The surface this binder covers on its target, a DsrE family protein, is built from helices, strands and the loops between them. Aromatic side chains, cysteines and a proline offer nonpolar packing, while charged residues and exposed backbone offer hydrogen bonds.

Target sequence: MVFAVRHTDVMLKLLGTPHQSDLVTSALRLAQALLDEGAAVQVWACGDATALTCAAFGDSKPVNVAERTVDHPSTGTVIRELLTAYPDRLDWYVCRFCCAERGRSEQISEVVKRPPSQFWQHVRATDKVVAMGVC

The starting design, a 90-residue minibinder: GLSDEEKANIMIYNLKKNLSDEDKKEFLMFLMFFAGGPFGSVSFAGVPVEIPANLSDELLKKIVKELLEDDEDGEEFMKMLDEYLKKVNQ

Predicted complex (target, then binder):
Amino acid sequence: MVFAVRHTDVMLKLLGTPHQSDLVTSALRLAQALLDEGAAVQVWACGDATALTCAAFGDSKPVNVAERTVDHPSTGTVIRELLTAYPDRLDWYVCRFCCAERGRSEQISEVVKRPPSQFWQHVRATDKVVAMGVC
Amino acid sequence: GLSDEEKANIMIYNLKKNLSDEDKKEFLMFLMFFAGGPFGSVSFAGVPVEIPANLSDELLKKIVKELLEDDEDGEEFMKMLDEYLKKVNQ
Repeated sequence: MVFAVRHTDVMLKLLGTPHQSDLVTSALRLAQALLDEGAAVQVWACGDATALTCAAFGDSKPVNVAERTVDHPSTGTVIRELLTAYPDRLDWYVCRFCCAERGRSEQISEVVKRPPSQFWQHVRATDKVVAMGVC
Repeated sequence: GLSDEEKANIMIYNLKKNLSDEDKKEFLMFLMFFAGGPFGSVSFAGVPVEIPANLSDELLKKIVKELLEDDEDGEEFMKMLDEYLKKVNQ
């Protein structure tokens, strides 16, 4: 039987609102720090955090016009680059229910949509959970 | 307006009447791990649900227990909630 969920040292559980540029920065910095320490990391994004990896909108953070200058990558691009850099130690999951409820069903191909019913298998596969953001 | 317990009771009634066992479990996993924010009204599998604004651990356990009372997986869901709460840093 193939094991569906890789073991990780830490799960980052992300919940966010549209005002979450600080959440995004903190989550990515923490993920990078854990990866630098040699940890295996998985991310579970639900709620408004599902917007971070939307493929279809081309949308950026509309509140910060200066960050829309030509040289700033989208959040989805940054996340894709992280997943590409750490393919054996970083996984990114998005909640299928929240994607559907919030109209974000088109996600970048590097993330994996999961129904909420599978979350417990991810909890069993990780040693610790760090919850970040607000519901 | 309705209290959080009253909203939970209405939600349990509507979900038990209208959802399959699999959809109940999917909704419960959503509540158990992502509740605690202002969700308000949502539609799940065509069922309108008013989500309580404050879902204490006790209210969550009540919802799981009542929604899955006839399901052999109910004790496993309670165990899973307890395990998750032990792993989460504040």

All structures and outcomes here come from computation, and none from experiment.

At the start, the binder's second helix lays M29, F30, F33 and F34 across a patch that includes target W44, F97, P116, F119 and W120. Binder F39, V42 and F44 meet the target helix bearing F97, E101 and R102, and the binder's fourth helix and tail run from target W120 to V129. Each round makes its substitutions in the best design so far.

Round 1. What does F34→I + A35→S do at the end of the binder's second helix?

Result: Predicted binding is stronger, and both substitutions are carried forward. Binder F34 lay against target K13, L15, W44 and C46, whereas the smaller isoleucine only grazes L15 and C46. Binder S35 and M32 each gain a backbone hydrogen bond to target K13. These bonds may outweigh the lost packing, though neither substitution can be credited alone.

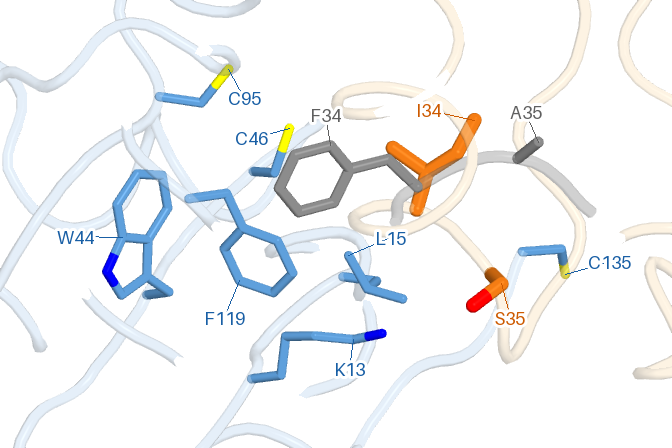
F34→I + A35→S near target K13, L15, W44 and C46, with old side chains gray, new ones orange and target residues blue. In every panel, a dashed line is a polar contact in that particular model; the description keeps to bonds found in a majority of the models.

Round 2. How does the binder fare with G36→E + V42→A + V88→A?

Result: It scores far below the best design so far and is set aside. Binder G36 and V42 lightly touched target G133 and E101, respectively, and V88 rested on target V129. The variant cannot be placed reliably, so its contacts offer no explanation. Losing a flexible loop glycine and trimming two nonpolar side chains are both possible costs.

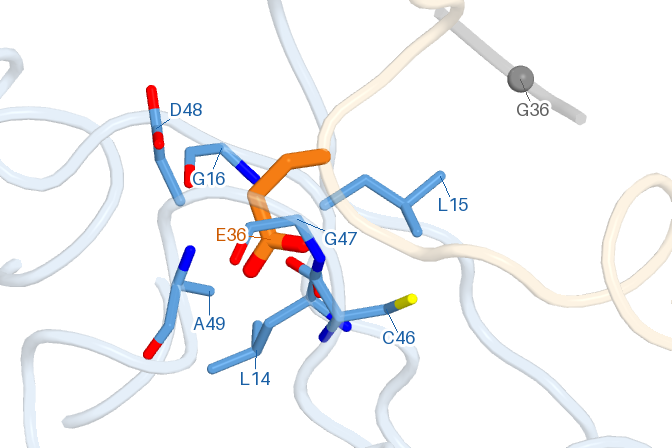
G36→E, with the variant laid onto the earlier design's pose, near target L15, G16, G47 and D48.

Round 3. What follows from E26→A + F33→Y + E83→Y?

Result: The predicted effect is negative, so none is kept. Binder F33 sat among target K13, W44, C46, C95 and F119, while E26 brushed target P116 and S117 and E83 leaned on target W120. Tyrosine would bring a hydroxyl into the largely nonpolar surroundings of position 33, but without a dependable model of the complex the cause stays open.

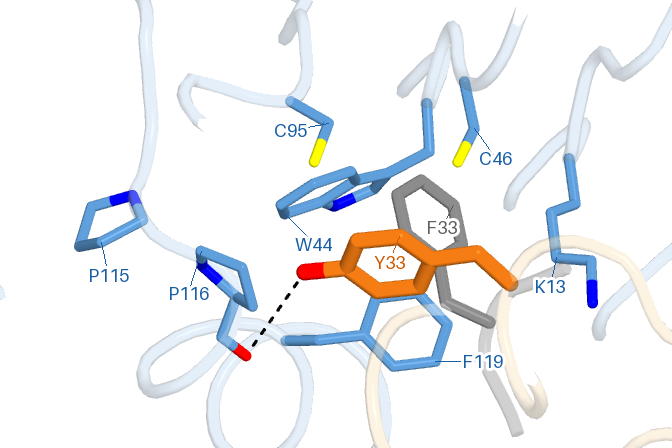
F33→Y among target K13, W44, C46, C95 and F119.

Round 4. What happens when F30→M replaces a ring with a flexible chain?

Result: Predicted affinity is lower, and F30 stays. Methionine still reaches target F97 and P116 but misses C98. The binder loop that follows also loses contacts: S35 its backbone bond to target K13, P38 its packing with target V134, and F39 its packing with target G47. A rigid ring may seat this whole segment better.

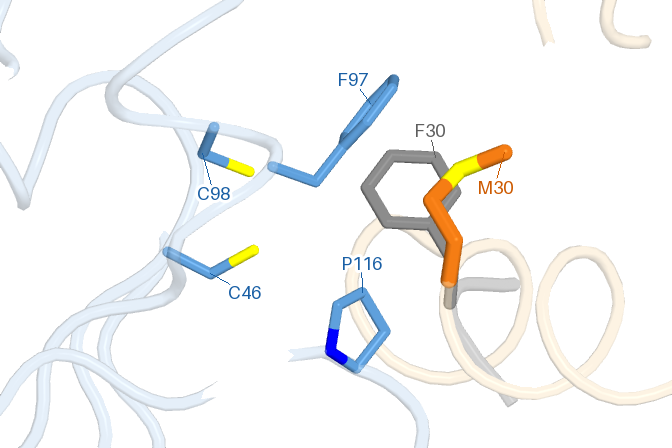
F30→M beside target F97, C98 and P116.

Round 5. How does M29→Q + F39→Y + V88→L compare?

Result: It scores above the best design so far and takes its place. Like methionine, binder Q29 lies against target S117 and W120, but its amide adds hydrogen bonds to the backbone of S117, F119 and W120. Binder Y39 keeps the old ring's packing and adds a hydrogen bond to target R102, while L88 covers target V129 as valine did. Adding polar bonds while retaining most packing plausibly helps, although the three contributions cannot be separated.

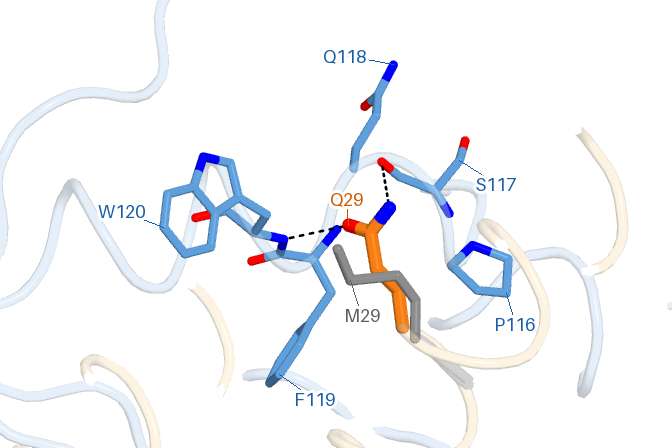
M29→Q beside target S117, F119 and W120.

Round 6. What comes of cutting a ring back to a methyl group with F33→A?

Result: Predicted binding is far stronger, and this becomes the best design so far. Alanine keeps the backbone hydrogen bond to target K13 and still touches W44 and F119, giving up the ring's packing with K13, A45 and C46. Binder I34 now settles on target C46, and N89 pairs backbone to backbone with target V129. The ring may have been an awkward fit that kept other parts of the binder from seating.

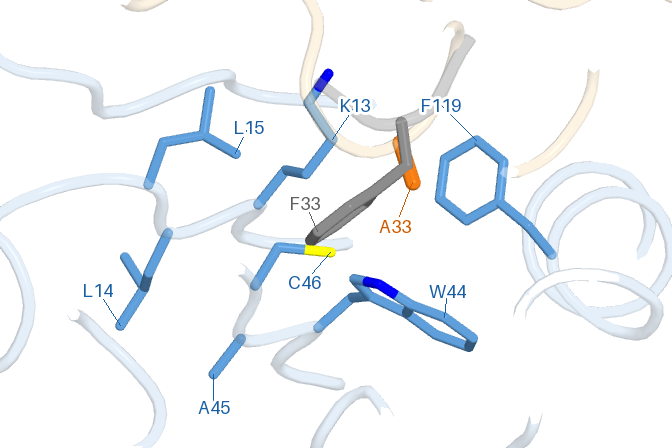
F33→A near target K13, W44, C46 and F119.

Round 7. Where does Q29→M + S35→Y leave the design?

Result: Predicted affinity is about the same, and the pair is not adopted. Methionine retains packing with target S117 and W120 but loses glutamine's hydrogen bonds. Binder Y35 holds target K13 through its backbone alone, where serine also used its side chain, and binder M32 and N89 lose backbone bonds. The contacts do not explain why these losses cost so little.

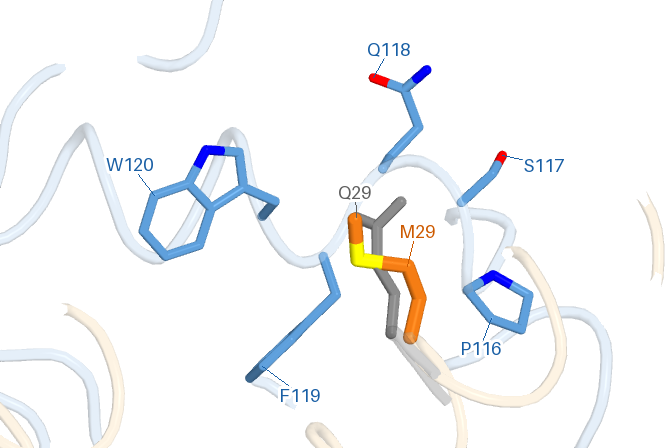
Q29→M next to target S117, F119 and W120.

Round 8. What is the effect of F30→L + A33→V + E83→K?

Result: The combination is predicted to be very harmful and is dropped. Binder L30 still meets target F97 and P116, V33 extends to target C46, C95 and P116, and K83 loses glutamate's faint contact with target R124. Binder E26 slips off target P116 and S117, and Q29 loses its bond to S117. Branched valine or the missing ring could be shifting the second helix, but the blame cannot be assigned.

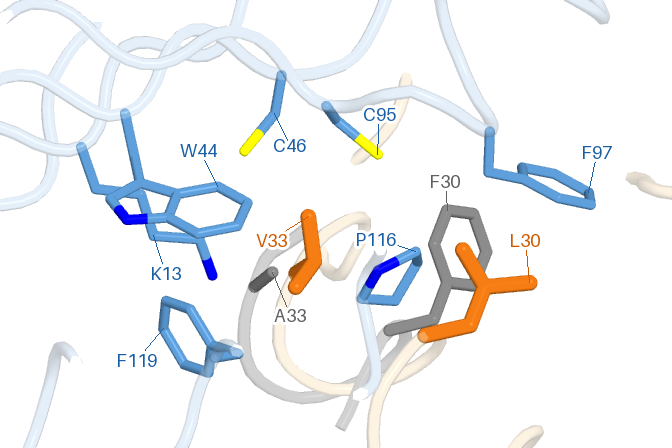
A33→V and F30→L among target W44, C95, F97, P116 and F119.

Round 9. How does the interface respond to Q29→V + P38→W + M80→F?

Result: Predicted binding is much weaker, so the design stays as it was. Binder W38 reaches target F97 and E101, and F80 touches target V123 as well as W120. Valine, however, cannot make the side-chain hydrogen bonds of Q29, and binder S35 loses its backbone bond to target K13. The added nonpolar contact apparently fails to make up for what is disturbed.

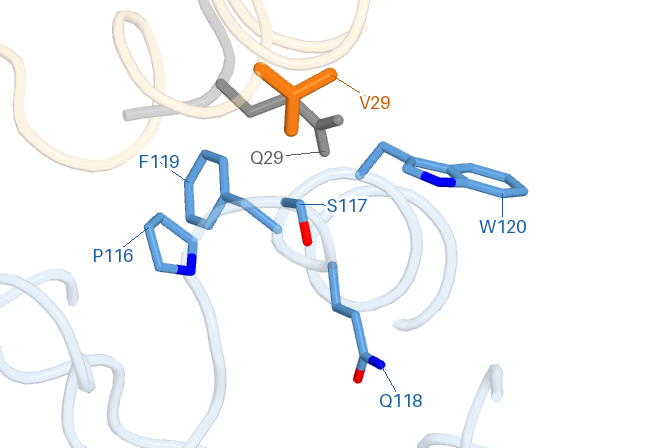
Q29→V alongside target S117, F119 and W120.

Round 10. What does Y39→Q + K87→I bring?

Result: The variant scores about level with the best design so far, which is retained. Binder Q39 gives up tyrosine's contacts with target C98, E101 and R102. Binder I87 loses lysine's hydrogen bonds to the backbone of target V123 and T126, but keeps the backbone pairing with V129 and now packs against it. Either the lost contacts matter little, or gains such as a bond from binder E26 to target S117 offset them.

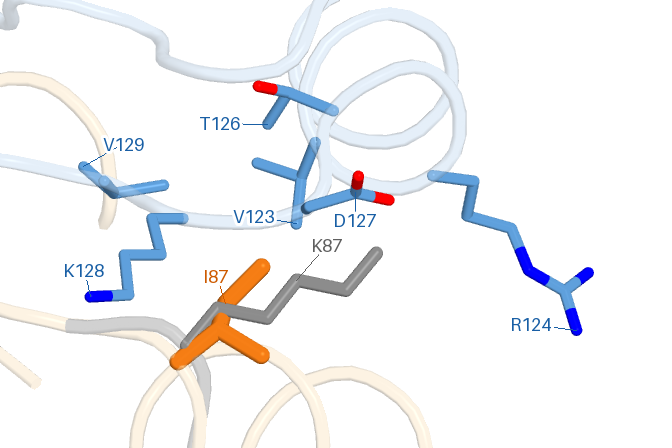
K87→I near target V123, T126, D127 and V129.

Round 11. What if Q29→K exchanges the amide for a positive charge?

Result: The predicted effect is negative, and glutamine remains. Lysine touches only target S117, losing the packing with W120 and the hydrogen bonds to the target backbone. Binder E26 also leaves target P116 and S117. An amide can both donate and accept hydrogen bonds while lysine only donates, and since methionine was tolerated in round 7, the charge or the lost W120 contact may matter too.

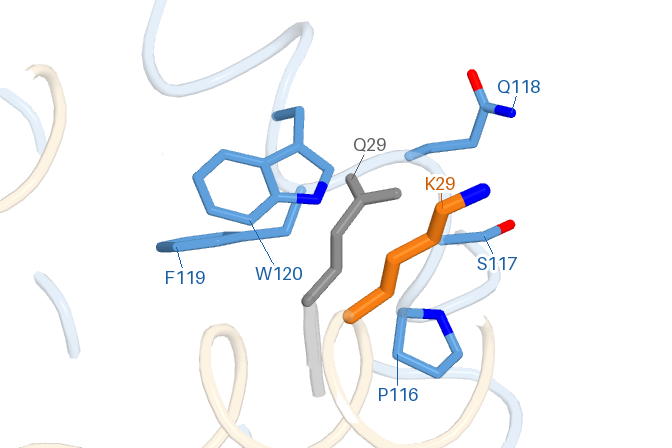
Q29→K beside target P116, S117 and W120.

Round 12. How does a small branched side chain do in F30→V?

Result: Predicted affinity is far lower, so F30 is kept. Valine still contacts target F97 and P116, yet binder E26 loses its hold on target P116 and S117, and Q29 its bond to S117. Taken with the methionine variant, this suggests that reaching those neighbors is not enough, and that the broad, flat ring helps position the helix.

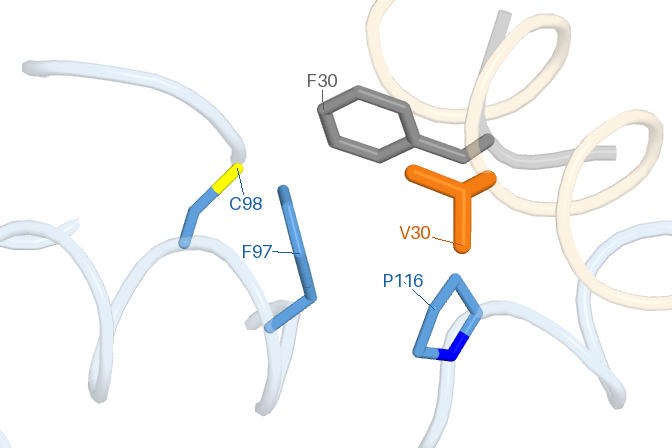
F30→V with target F97, C98 and P116.

Round 13. What is the outcome of E26→A + Q29→M + M80→L?

Result: This set scores below the best design so far and is discarded. Binder A26 no longer reaches target P116 and S117, M29 lacks glutamine's hydrogen bonds, and L80 preserves contact with target W120. A new salt bridge from binder E83 to target R124 does not rescue the variant. Because Q29→M was part of a neutral pair earlier, the other substitutions may contribute, though neither is isolated.

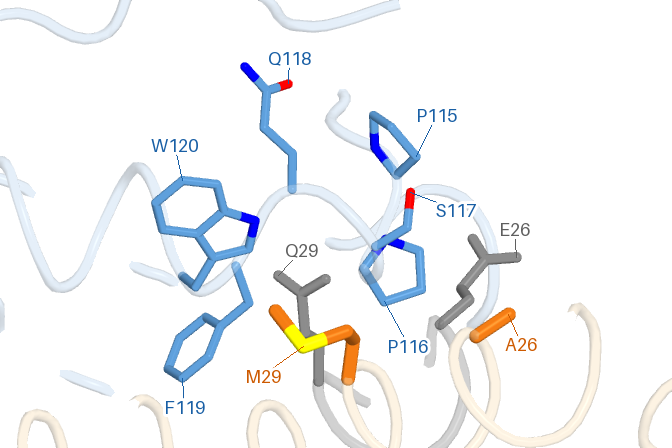
Q29→M and E26→A near target P116, S117 and W120.

Round 14. What does A33→R do with its long, positively charged side chain?

Result: It is predicted to be strongly harmful, and alanine stays. Arginine preserves the backbone bond to target K13 and adds C46, C95 and P116 to the contacts with W44 and F119. No lost contact accounts for the drop. A likely cost is confining a bulky cation among nonpolar residues, close to the positive charge of target K13.

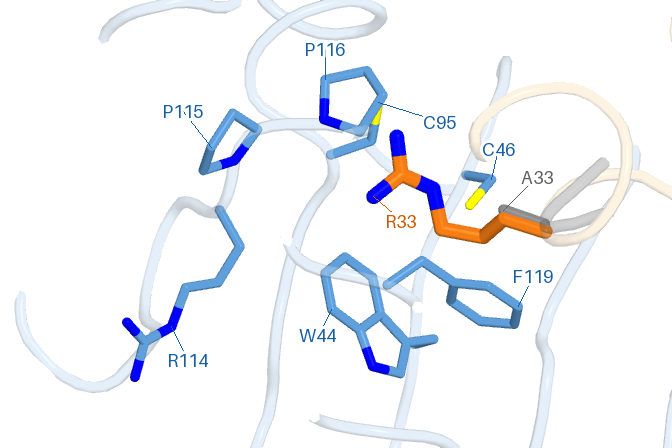
A33→R among target W44, C46, C95, P116 and F119.

Round 15. How do things stand after Y39→E + S43→H?

Result: Predicted binding is essentially unchanged, and neither substitution is taken up. Binder E39 has no lasting contact with the target, and H43 skims target F97 and E101 as serine did. As in round 10, tyrosine's contacts vanish at little cost while binder P38 gains target G16, which suggests an adaptable loop.

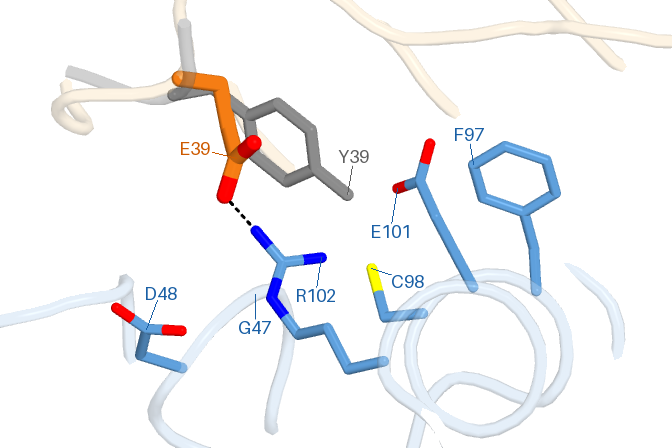
Y39→E near target C98, E101 and R102.

Round 16. What happens when A33→E introduces a negative charge?

Result: The substitution is predicted to be harmless but no improvement, so alanine is retained. Glutamate keeps the backbone bond to target K13, adds packing with C46 and C95, and forms a hydrogen bond to W44. Meanwhile binder I34 leaves target C46 and S35 loses its side-chain bond to K13. The new bond, and perhaps the nearby lysine's opposite charge, may pay for the extra bulk.

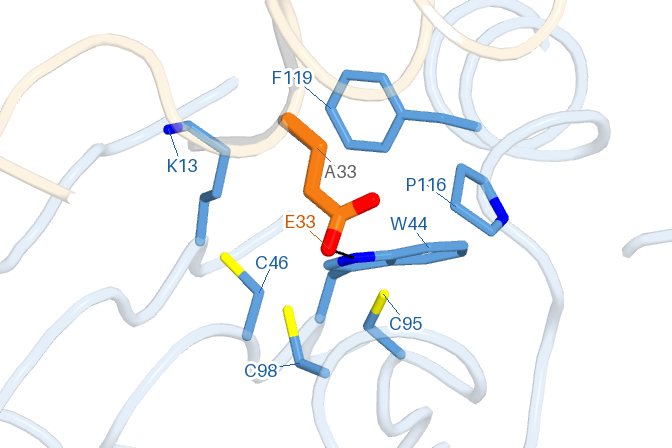
A33→E among target K13, W44, C46, C95 and F119.

Round 17. How does the same position take A33→Y?

Result: The predicted effect is strongly negative, and the design is left unchanged. Tyrosine adds contacts with target C46 and C95 and a hydrogen bond to the backbone of A45. Elsewhere, binder E26 loses target P116, Q29 its bond to target F119, and V42 its contact with target E101. As with phenylalanine, a rigid ring here seems to gain local contacts at the expense of the wider interface.

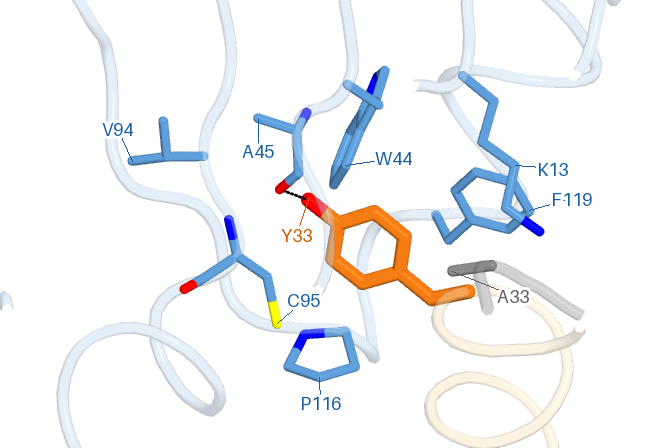
A33→Y near target W44, A45, C95 and F119.

Round 18. What results from G37→I + M80→R + L88→A?

Result: The variant scores far below the best design so far and is not kept. Binder G37 lay lightly against target L15 and V134, M80 rested on target W120, and L88 on target V129. No trustworthy placement emerges for the variant, so a stiffened loop and lost nonpolar packing are only possible explanations.

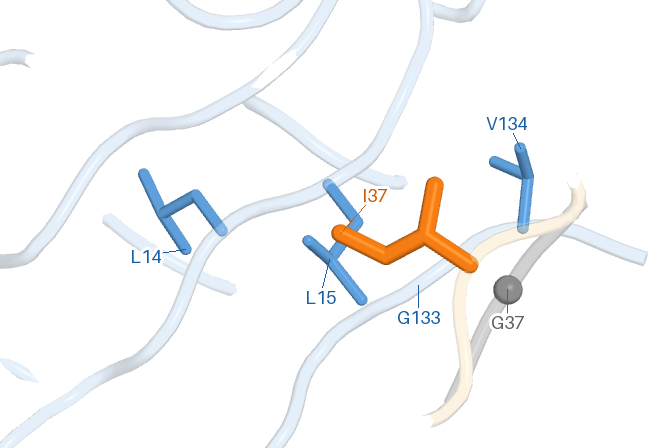
G37→I, with the variant laid onto the earlier design's pose, near target L15, G133 and V134.

The best design overall is the one from round 6, with far stronger predicted binding than the start and a confidently modelled interface. It carries M29→Q + F33→A + F34→I + A35→S + F39→Y + V88→L.

Final sequence: GLSDEEKANIMIYNLKKNLSDEDKKEFLQFLMAISGGPYGSVSFAGVPVEIPANLSDELLKKIVKELLEDDEDGEEFMKMLDEYLKKLNQ

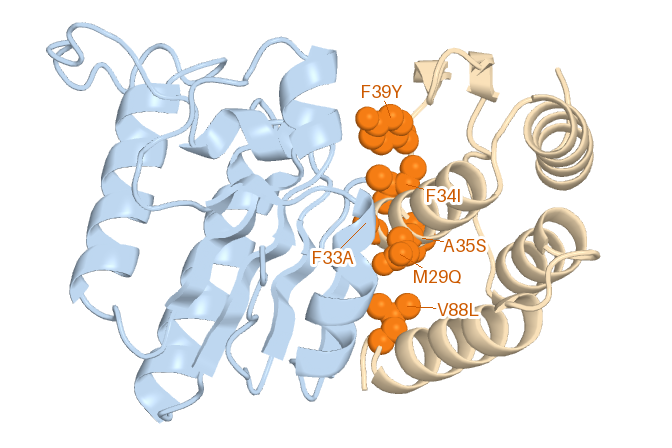
The whole final complex, with the target pale blue, the binder pale orange and side chains that differ from the start as orange spheres.

Against this target, the predictions favor a closely seated second helix. At binder position 30 they prefer phenylalanine against target F97 and P116, over methionine or valine. At 33 they favor alanine beside target W44 and F119, tolerate glutamate, and disfavor aromatic rings and arginine. At 29 they favor glutamine, which packs against target W120 and bonds to the nearby backbone, over lysine, while its advantage over methionine is less certain. Around these positions, binder E26 rests on target P116 and S117, and the backbones of binder residues 32, 33 and 35 hold target K13.

The favored design also keeps nonpolar side chains at binder positions 80 and 88, on target W120 and V129, and pairs the backbone of residues 87 and 89 with V129. The side chains at binder positions 39, 43 and 87 appear more forgiving. Replacing binder G36 or G37 calls for caution, though each was changed only alongside other substitutions, including alanine at 88. Above all, the predictions disfavor bulk that gains contacts in one spot while loosening the rest of the second helix.